# Side-chain swaps in a nanobody against an HxlR-type helix-turn-helix protein

An arginine, with a long hydrocarbon stem and a positively charged tip, sits on a helix of the target, an HTH hxlR-type domain-containing protein from the Terrabacteria group. The binder is a 122-residue nanobody. All structures and outcomes here are computed predictions, and none has been measured in an experiment.

Target sequence: MKECDCLRRNEEQKCFVAVNEALQVIHNKWAFQVITQLYYSRQRFNQLRRNVGDLSVKSLIDTLRHLEQLQIVNREVYPTIPVSVEYSLTEKGKEYRKVLLQMREWGEKWMLDSENAERQ

Starting nanobody: EVQLVESGGGVVQPGGSLRLSCAASGFTFDDYFLYWYRQAAGIERELIASIIYEIGSAYVDSVKGRFTISRDNSENTMYLQMNSLRAEDTGLYYCAAGDDFSDDDADNFDYWGQGTLVTVSS

Computed backbone of the complex, before any changes:
């Protein structure tokens, strides 16, 4: 019987590491919304805060710091008066958007299935 | 306790000079954008100078060439050197610090000083 790649001892460990790295991106609860907003366009901090919705300044800072550390977002600082800070997705962040779309499709499928079963 | 404390204000004649200081306690300036604001009577607080560590400084036109913002990391202190002072420079001067991930919106700043008064009069 051929072994599954994730079930072999060396490849199981690689799969766990890879999946865990991907999971770190959404460990912060605002990460999905921030990545979604930045996929549409690069945005300044206060613009992003308005577009993501009801979150505090500290929550957005924590989320953006987290995403920058994971190389999901770029931070550009302009020495203007006043100082301005802009955020955009890296190529890694743009690819992660595809992961979020698959998660959304999975959730929609099973939410709709549950809704249909309850009605029937 | 985290604080910003301004000092160095006073009364000077037009054309004179003052050096304001802003000392931080409870944190270091490393992860912050630093600013000087001023507030004249009856007017909203206005940003006049900013400094971004290792990148540079910026000024509004009304003070450009006369004021110099600087910092001394060993003393955890920011300065505003004010030369060629004019009557319209009279007001309360505040230092402020904002997280280097957020915009220069006063509502977003983590720390404000209490202000130091500068009076320019003949």
């Amino acid at each position: 019987m051929k072994e599954c790649d994730c079930l072999r001892r060396n490849e199981e460990q690689k799969c766990f590491v890879a999946v865990n790295e991907a999971l770190q991106v959404i460990h912060n609860k605002w990460a999905f919304q921030v990545i979604t907003q930045l996929y549409y366009s690069r945005q300044r901090f206060n613009q992003l805060r308005r577009n993501v919705g009801d979150l505090s300044v500290k929550s957005l800072i924590d989320t953006l710091r987290h995403l920058e550390q994971l190389q999901i977002v770029n931070r550009e600082v302009y020495p203007t008066i006043p100082v301005s800070v802009e955020y955009s997705l890296t190529e890694k962040g743009k690819e992660y958007r595809k992961v979020l779309l698959q998660m959304r499709e999975w959730g929609e499928k099973w939410m709709l299935d549950s809704e249909n079963a309850e009605r029937q | 306790e985290v604080q910003l404390v301004e000092s160095g204000g006073g009364v000077v004649q037009p054309g004179g000079s003052l050096r304001l200081s802003c000392a931080a306690s409870g944190f270091t300036f490393d992860d912050y954008f630093l600013y000087w604001y001023r507030q004249a009577a009856g007017i909203e607080r206005e940003l006049i100078a900013s400094i971004i560590y290792e990148i540079g400084s910026a000024y509004v036109d009304s003070v450009k060439g006369r004021f110099t913002i600087s910092r001394d990391n060993s003393e955890n202190t920011m300065y505003l050197q004010m030369n060629s002072l004019r009557a319209e420079d009279t007001g309360l001067y505040y230092c402020a610090a904002g997280d280097d991930f957020s915009d220069d919106d006063a509502d977003n700043f983590d720390y404000w000083g209490q202000g130091t008064l500068v009076t320019v009069s003949s």

That arginine is the target's Arg65. Numbering runs sequentially along each chain and follows no antibody scheme. Every swap is in the binder, whose variable loops are CDR1, CDR2 and CDR3. Each mutant is made from, and compared with, the current lead, the best design so far.

1. Which better describes the Tyr53→Asp mutant: a stronger predicted binder than the starting design, or a weaker one? A far stronger one, and it becomes the current lead. The starting design has no reliable placement on the target, whereas this mutant settles into one. Yet Asp53, in CDR2, makes no lasting contact with the target, so the contacts do not explain the gain.

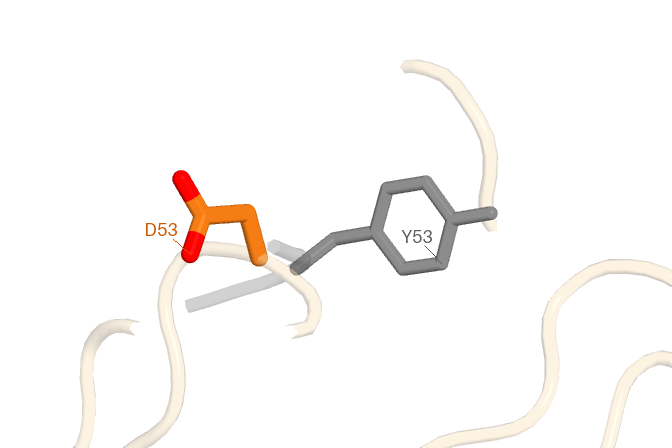
Tyr53→Asp, with the old side chain gray and the new one orange; target residues, blue in close-ups, are too distant to appear here. In every panel, a dashed line is a polar contact in that particular model; the discussion ignores those that don't recur across predictions.

2. Would you expect Phe101→Ile + Asp104→Trp to loosen the binder's hold? Yes, the predicted hold loosens greatly. In the current lead's CDR3, Phe101 nestles among the target's Ile61, Leu64, Arg65, Glu68, Arg75 and Tyr87, while Asp104 rests against target Pro82. The mutant no longer docks convincingly. Losing the ring from that pocket or adding bulk at 104 could each be responsible.

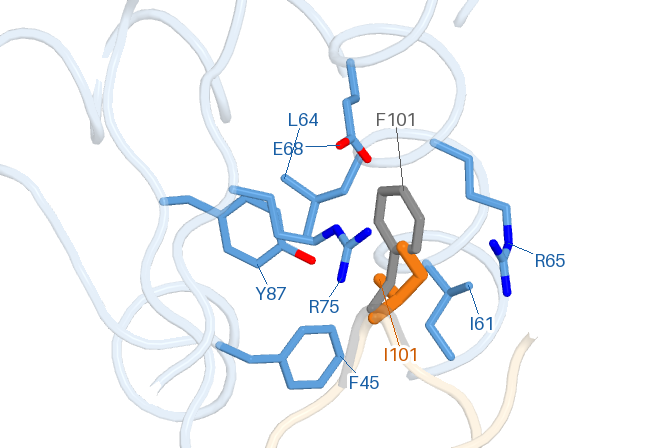
Phe101→Ile among target Ile61, Leu64, Arg65, Glu68, Arg75 and Tyr87.

3. Is the Tyr35→Asn + Ser50→Met mutant a stronger or weaker binder than the current lead? Far weaker, by prediction, with no dependable binding position. Before the swaps, Tyr35 in CDR1 lies against target Val83, and Ser50 in CDR2 hydrogen-bonds to the backbone of target Thr80. Asparagine offers less nonpolar surface and methionine has no hydroxyl, so both may undermine the grip on this target loop.

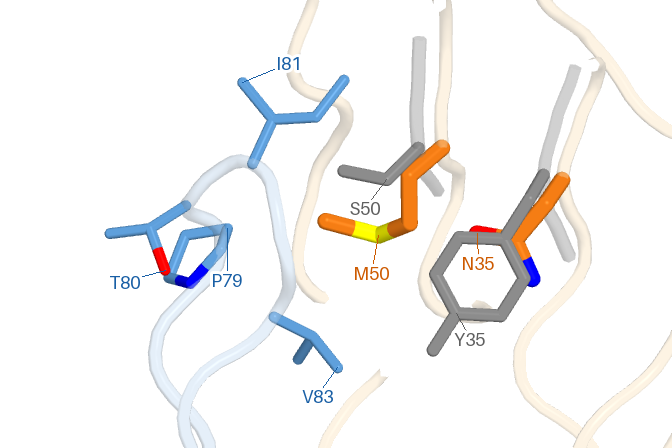
Tyr35→Asn + Ser50→Met beside target Pro79, Thr80, Ile81 and Val83.

4. Does Phe33→Asn leave affinity intact? No, predicted affinity drops sharply. Phe33 in CDR1 covers the target's Val77, Val83 and Val85, and with asparagine there the binder cannot be placed with confidence. A small polar amide is probably a poor substitute for a ring over this hydrophobic patch.

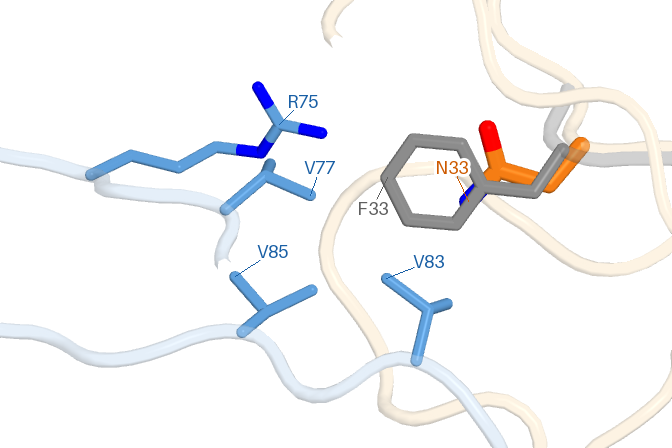
Phe33→Asn with target Arg75, Val77, Val83 and Val85.

5. Can the Gly56→Val mutant out-bind the current lead? No, it is predicted to fall short. Gly56 in CDR2 only grazes target Pro79. Valine packs against that proline, and binder Asn108 gains a hydrogen bond to target Asn46. These added contacts leave the decline unexplained.

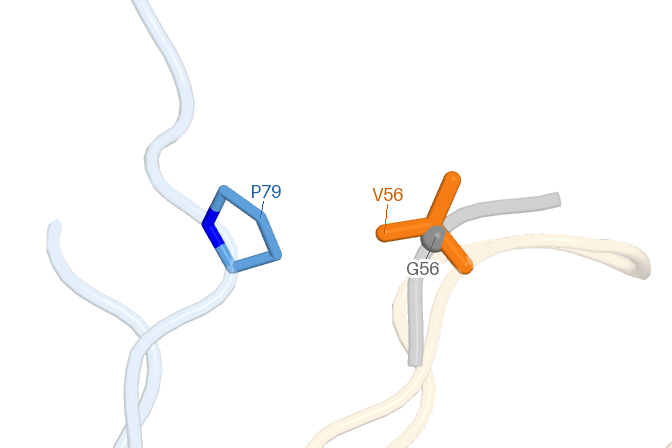
Gly56→Val next to target Pro79.

6. True or false: Asp31→Asn + Ser50→Arg would boost affinity. False; computed affinity goes down. Position 31 in CDR1 goes from no steady contact to brushing target Arg65. Arg50 keeps a hydrogen bond to the target's Thr80 backbone, adds one to that of Pro79, and lies along Pro79 and Ile81. Meanwhile, binder Tyr35, Ile52 and Ala58 lose their packing on target Val83, Val77 and Thr80, respectively. The long arginine may make its contacts at its neighbors' expense.

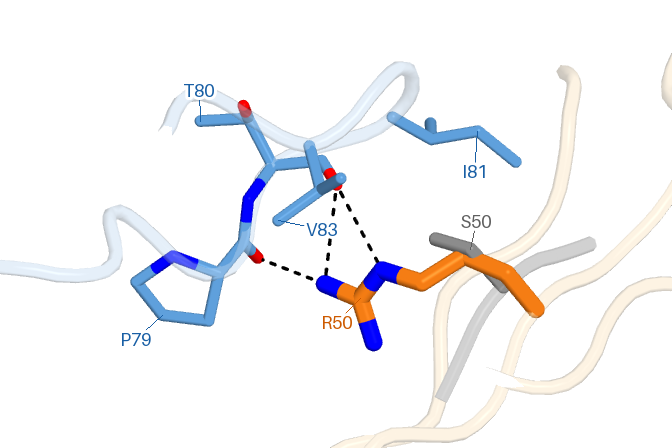
Ser50→Arg with target Pro79, Thr80, Ile81 and Val83.

7. Which better describes Gly56→Arg + Phe101→Asp: a stronger binder than the current lead, or a weaker one? A much weaker one, as modelled. Arg56 packs against target Pro79 and hydrogen-bonds to the Val77 backbone. Asp101 trades all the ring's pocket contacts for a salt bridge to target Arg65, and binder Asp99 and Ser102 come away from target Ile61. The emptied pocket is a likely cause, though the paired swaps prevent a firm assignment.

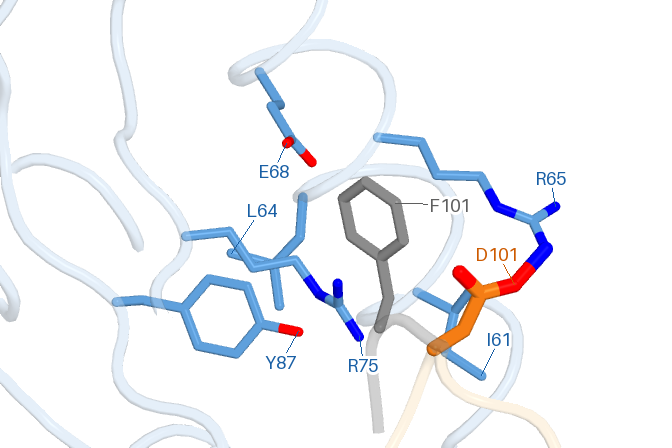
Phe101→Asp among target Ile61, Leu64, Arg65, Glu68, Arg75 and Tyr87.

8. Would you expect Asp100→Ser + Phe101→Tyr to loosen the hold? No, the predicted hold tightens, and both swaps join the current lead. Tyr101 preserves the ring's packing and the backbone hydrogen bond to target Tyr87, while its hydroxyl reaches target Glu68. Ser100 gives up a salt bridge and packing with target Arg75 but keeps the backbone hydrogen bond. Binder Asp105 and Asn108 also gain hydrogen bonds to target Asn46. Either swap, or both, could account for the improvement.

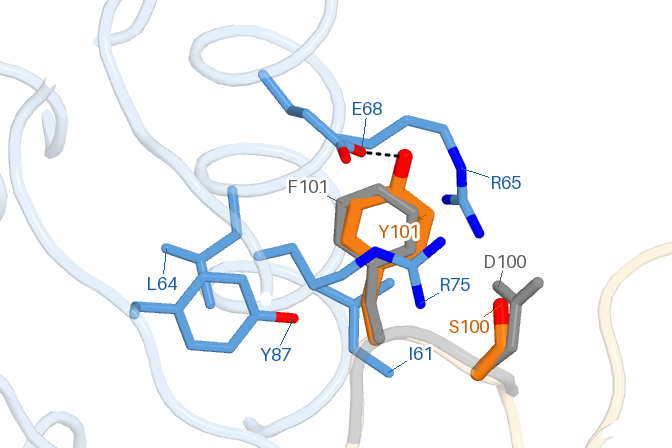
Asp100→Ser + Phe101→Tyr with target Ile61, Leu64, Arg65, Glu68, Arg75 and Tyr87.

9. Is the Tyr101→Glu mutant stronger or weaker than the current lead? Far weaker in predicted binding. Glutamate forms salt bridges with the target's Arg65 and Arg75 and still touches Ile61, but abandons Leu64, Glu68 and Tyr87. Binder Asp99 also loses its contacts with target Ile61 and Arg65. Although arginines border this pocket, complementary charge apparently cannot replace an aromatic ring that fills it.

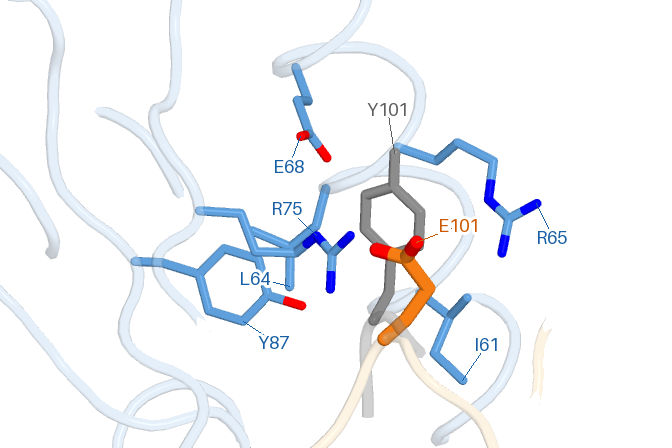
Tyr101→Glu among target Ile61, Leu64, Arg65, Glu68, Arg75 and Tyr87.

10. Does Asp99→Glu leave affinity intact? No, computed affinity falls steeply. Asp99 in CDR3 packs against target Ile61 and pairs with Arg65. Glutamate does both and adds a salt bridge to target Lys58, while binder Asp103 slips off target Phe45. The extra methylene may shift the loop, but the contacts do not readily explain so large a loss.

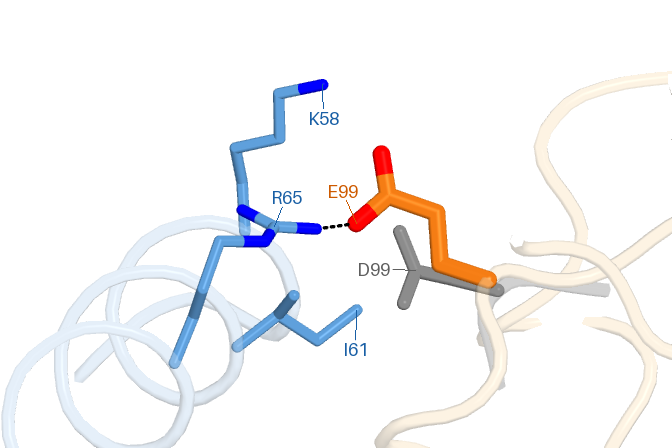
Asp99→Glu with target Lys58, Ile61 and Arg65.

11. Can Ile52→Thr + Asp103→Asn out-bind the current lead? No, it falls short in the prediction. Ile52 in CDR2 spans the target's Val77, Pro79 and Val83, whereas the smaller threonine reaches only Val83. Position 103 in CDR3 exchanges packing on target Phe45 for a hydrogen bond to the Val83 backbone. New contacts arise elsewhere, but binder Ser50, Ala58 and Val60 lose contacts with target Thr80 and Ile81, suggesting a poorer seating on that loop.

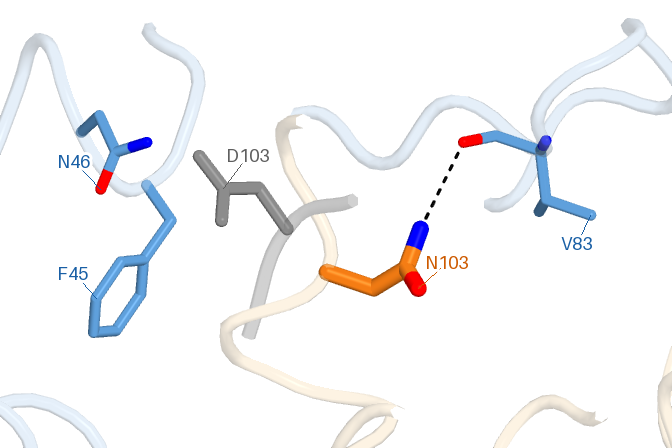
Asp103→Asn with target Phe45, Asn46 and Val83.

12. True or false: Ser57→Ala + Asp104→Gly would boost affinity. True, predicted affinity goes up, and both swaps pass into the current lead. Position 57 in CDR2 merely skims target Pro79 before and after. Asp104 rests on target Pro82 and Val83, whereas Gly104 makes a backbone-to-backbone hydrogen bond with Val83, and binder Asp103 gains one to the backbone of target Val85. Glycine's small size and flexibility may let the chains draw together, although its effect is not isolated.

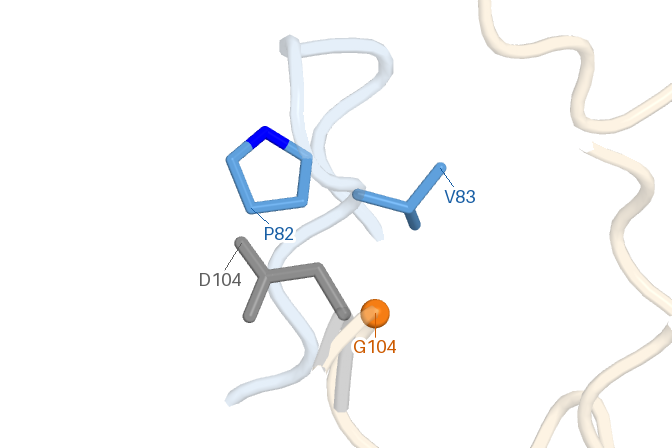
Asp104→Gly beside target Pro82 and Val83.

13. Which better describes the Asp103→Ile mutant: a stronger binder than the current lead, or a weaker one? A far weaker one, by prediction. Asp103 forms a salt bridge with the target's Arg44, packs against Phe45 and Asn46, and hydrogen-bonds to the backbones of Asn46 and Val85. Isoleucine only brushes Val85, and the bond between binder Gly104 and target Val83 disappears. A nonpolar side chain presumably cannot sustain this polar network.

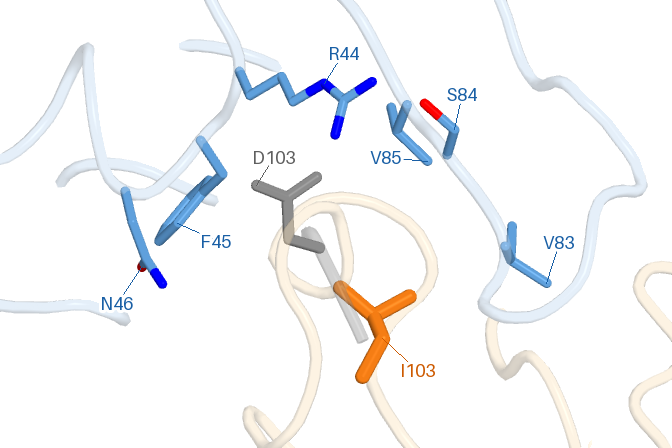
Asp103→Ile with target Arg44, Phe45, Asn46, Val83, Ser84 and Val85.

14. Would you expect Gly56→Leu + Ala58→Asn to loosen the hold? No, the modelled hold is about the same, and the current lead stays. Leu56 finds no steady partner. In CDR2, Ala58 touches target Thr80 and Ile81; asparagine keeps the Ile81 contact and hydrogen-bonds to the Pro79 backbone. Binder Ser50 loses its bond to target Thr80, so gains and losses may cancel.

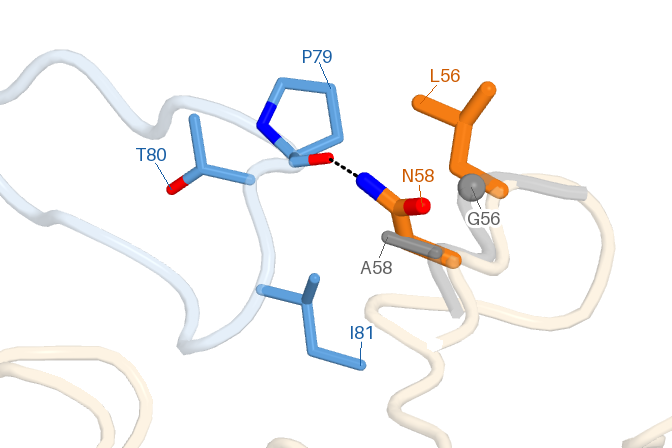
Gly56→Leu + Ala58→Asn beside target Pro79, Thr80 and Ile81.

15. Is Ser100→Tyr + Gly104→Val a stronger or weaker binder than the current lead? Weaker, as computed. Tyr100 retains the backbone hydrogen bond to target Arg75 but lacks the side-chain bond that serine now makes. Val104 loses glycine's bond to target Val83 and scarcely reaches Asn46. This fits a preference for small residues at these positions, without showing which matters more.

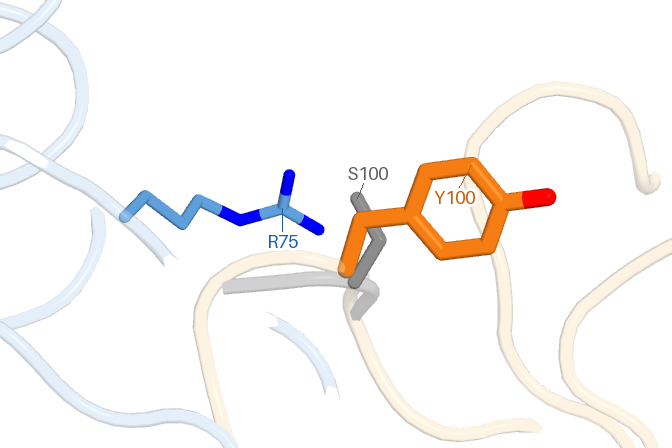
Ser100→Tyr next to target Arg75.

16. Does Ser50→Met + Tyr59→Lys leave affinity intact? No, predicted affinity drops. Met50 replaces the hydrogen bond to target Thr80 with packing on Pro79 and Val83, while position 59 in CDR2 stays at the fringe of target Ile81. Binder Leu47 and Ile52 lose contact with target Pro82 and Val83, respectively. As with arginine, a longer side chain at 50 may displace its neighbors.

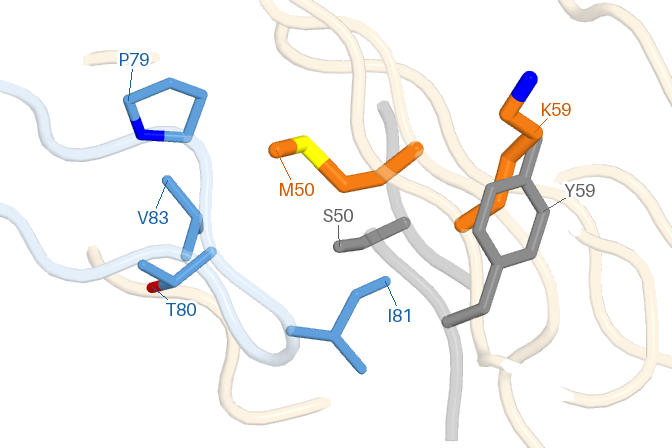
Ser50→Met + Tyr59→Lys with target Pro79, Thr80, Ile81 and Val83.

17. Can Tyr35→Arg + Asp99→Leu out-bind the current lead? No, it is predicted to fall far short, and no trustworthy docking emerges. Arginine puts a charge where Tyr35 meets the target's nonpolar Val83, and leucine cannot reproduce the salt bridge from Asp99 to target Arg65. Either change could be costly.

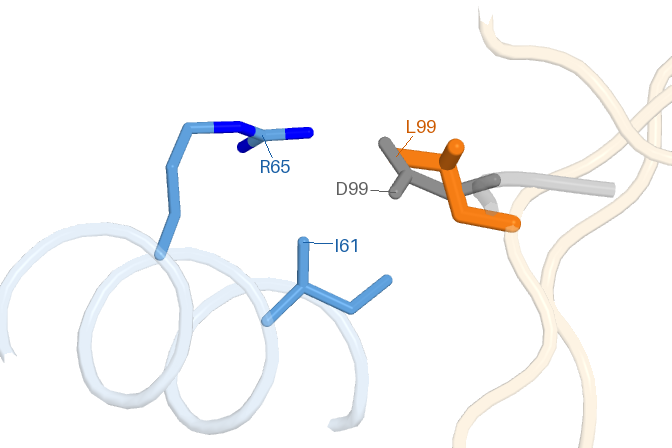
Asp99→Leu, laid onto the earlier design's pose, with target Ile61 and Arg65.

18. True or false: Gly56→Lys + Tyr101→Phe would boost affinity. False; predicted affinity stays roughly level, and neither swap is kept. Lys56 leans on target Pro79, which glycine hardly reaches. Phe101 retains the pocket contacts except for the hydrogen bond to target Glu68. The ring seems to matter more than its hydroxyl, though the lysine could be masking a loss.

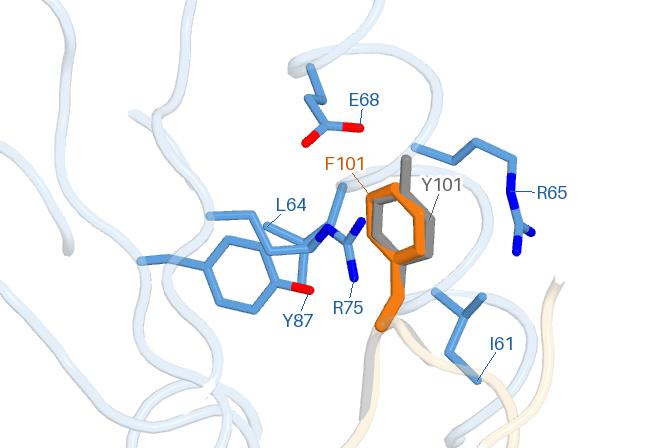
Tyr101→Phe among target Ile61, Leu64, Arg65, Glu68, Arg75 and Tyr87.

The best design overall is mutant 12, which carries Tyr53→Asp + Ser57→Ala + Asp100→Ser + Phe101→Tyr + Asp104→Gly. It is predicted to bind far better than the starting design, with a confidently modelled interface.

Final nanobody: EVQLVESGGGVVQPGGSLRLSCAASGFTFDDYFLYWYRQAAGIERELIASIIDEIGAAYVDSVKGRFTISRDNSENTMYLQMNSLRAEDTGLYYCAAGDSYSDGDADNFDYWGQGTLVTVSS

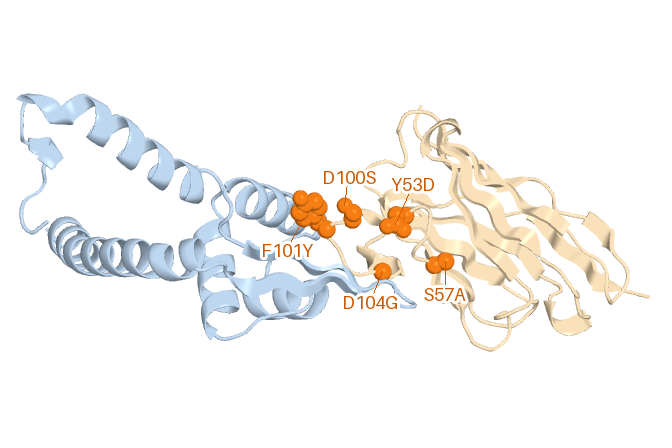
The whole final complex, with the target pale blue, the binder pale orange and the side chains that differ from the start as orange spheres.

What does this target want from a binder? In CDR3, the predictions favor an aromatic ring, tyrosine or phenylalanine, at 101 to fill the pocket beside target Arg65. They favor aspartate at 99 to pair with that arginine, and aspartate at 103 to engage target Arg44 and nearby backbone. Small residues complete the loop, with serine at 100 and glycine at 104, although each arrives together with another swap.

Against the target's stretch from Val77 to Val85, the predictions favor nonpolar packing from binder Phe33, Tyr35 and Ile52, with a small hydrogen-bonding serine at 50. Of these, only Phe33 is tested alone. Framework residues Leu47 and Val60 add packing on target Ile81. Binder Asp53 is strongly favored over tyrosine, for reasons the contacts do not reveal.

The predictions argue against replacing the binder's interface rings with polar or charged side chains, lengthening Asp99, making position 103 hydrophobic, or adding bulk at 50 and 104. Larger residues at 56 bring no evident benefit, and an added salt bridge or packing contact does not by itself mean stronger predicted binding.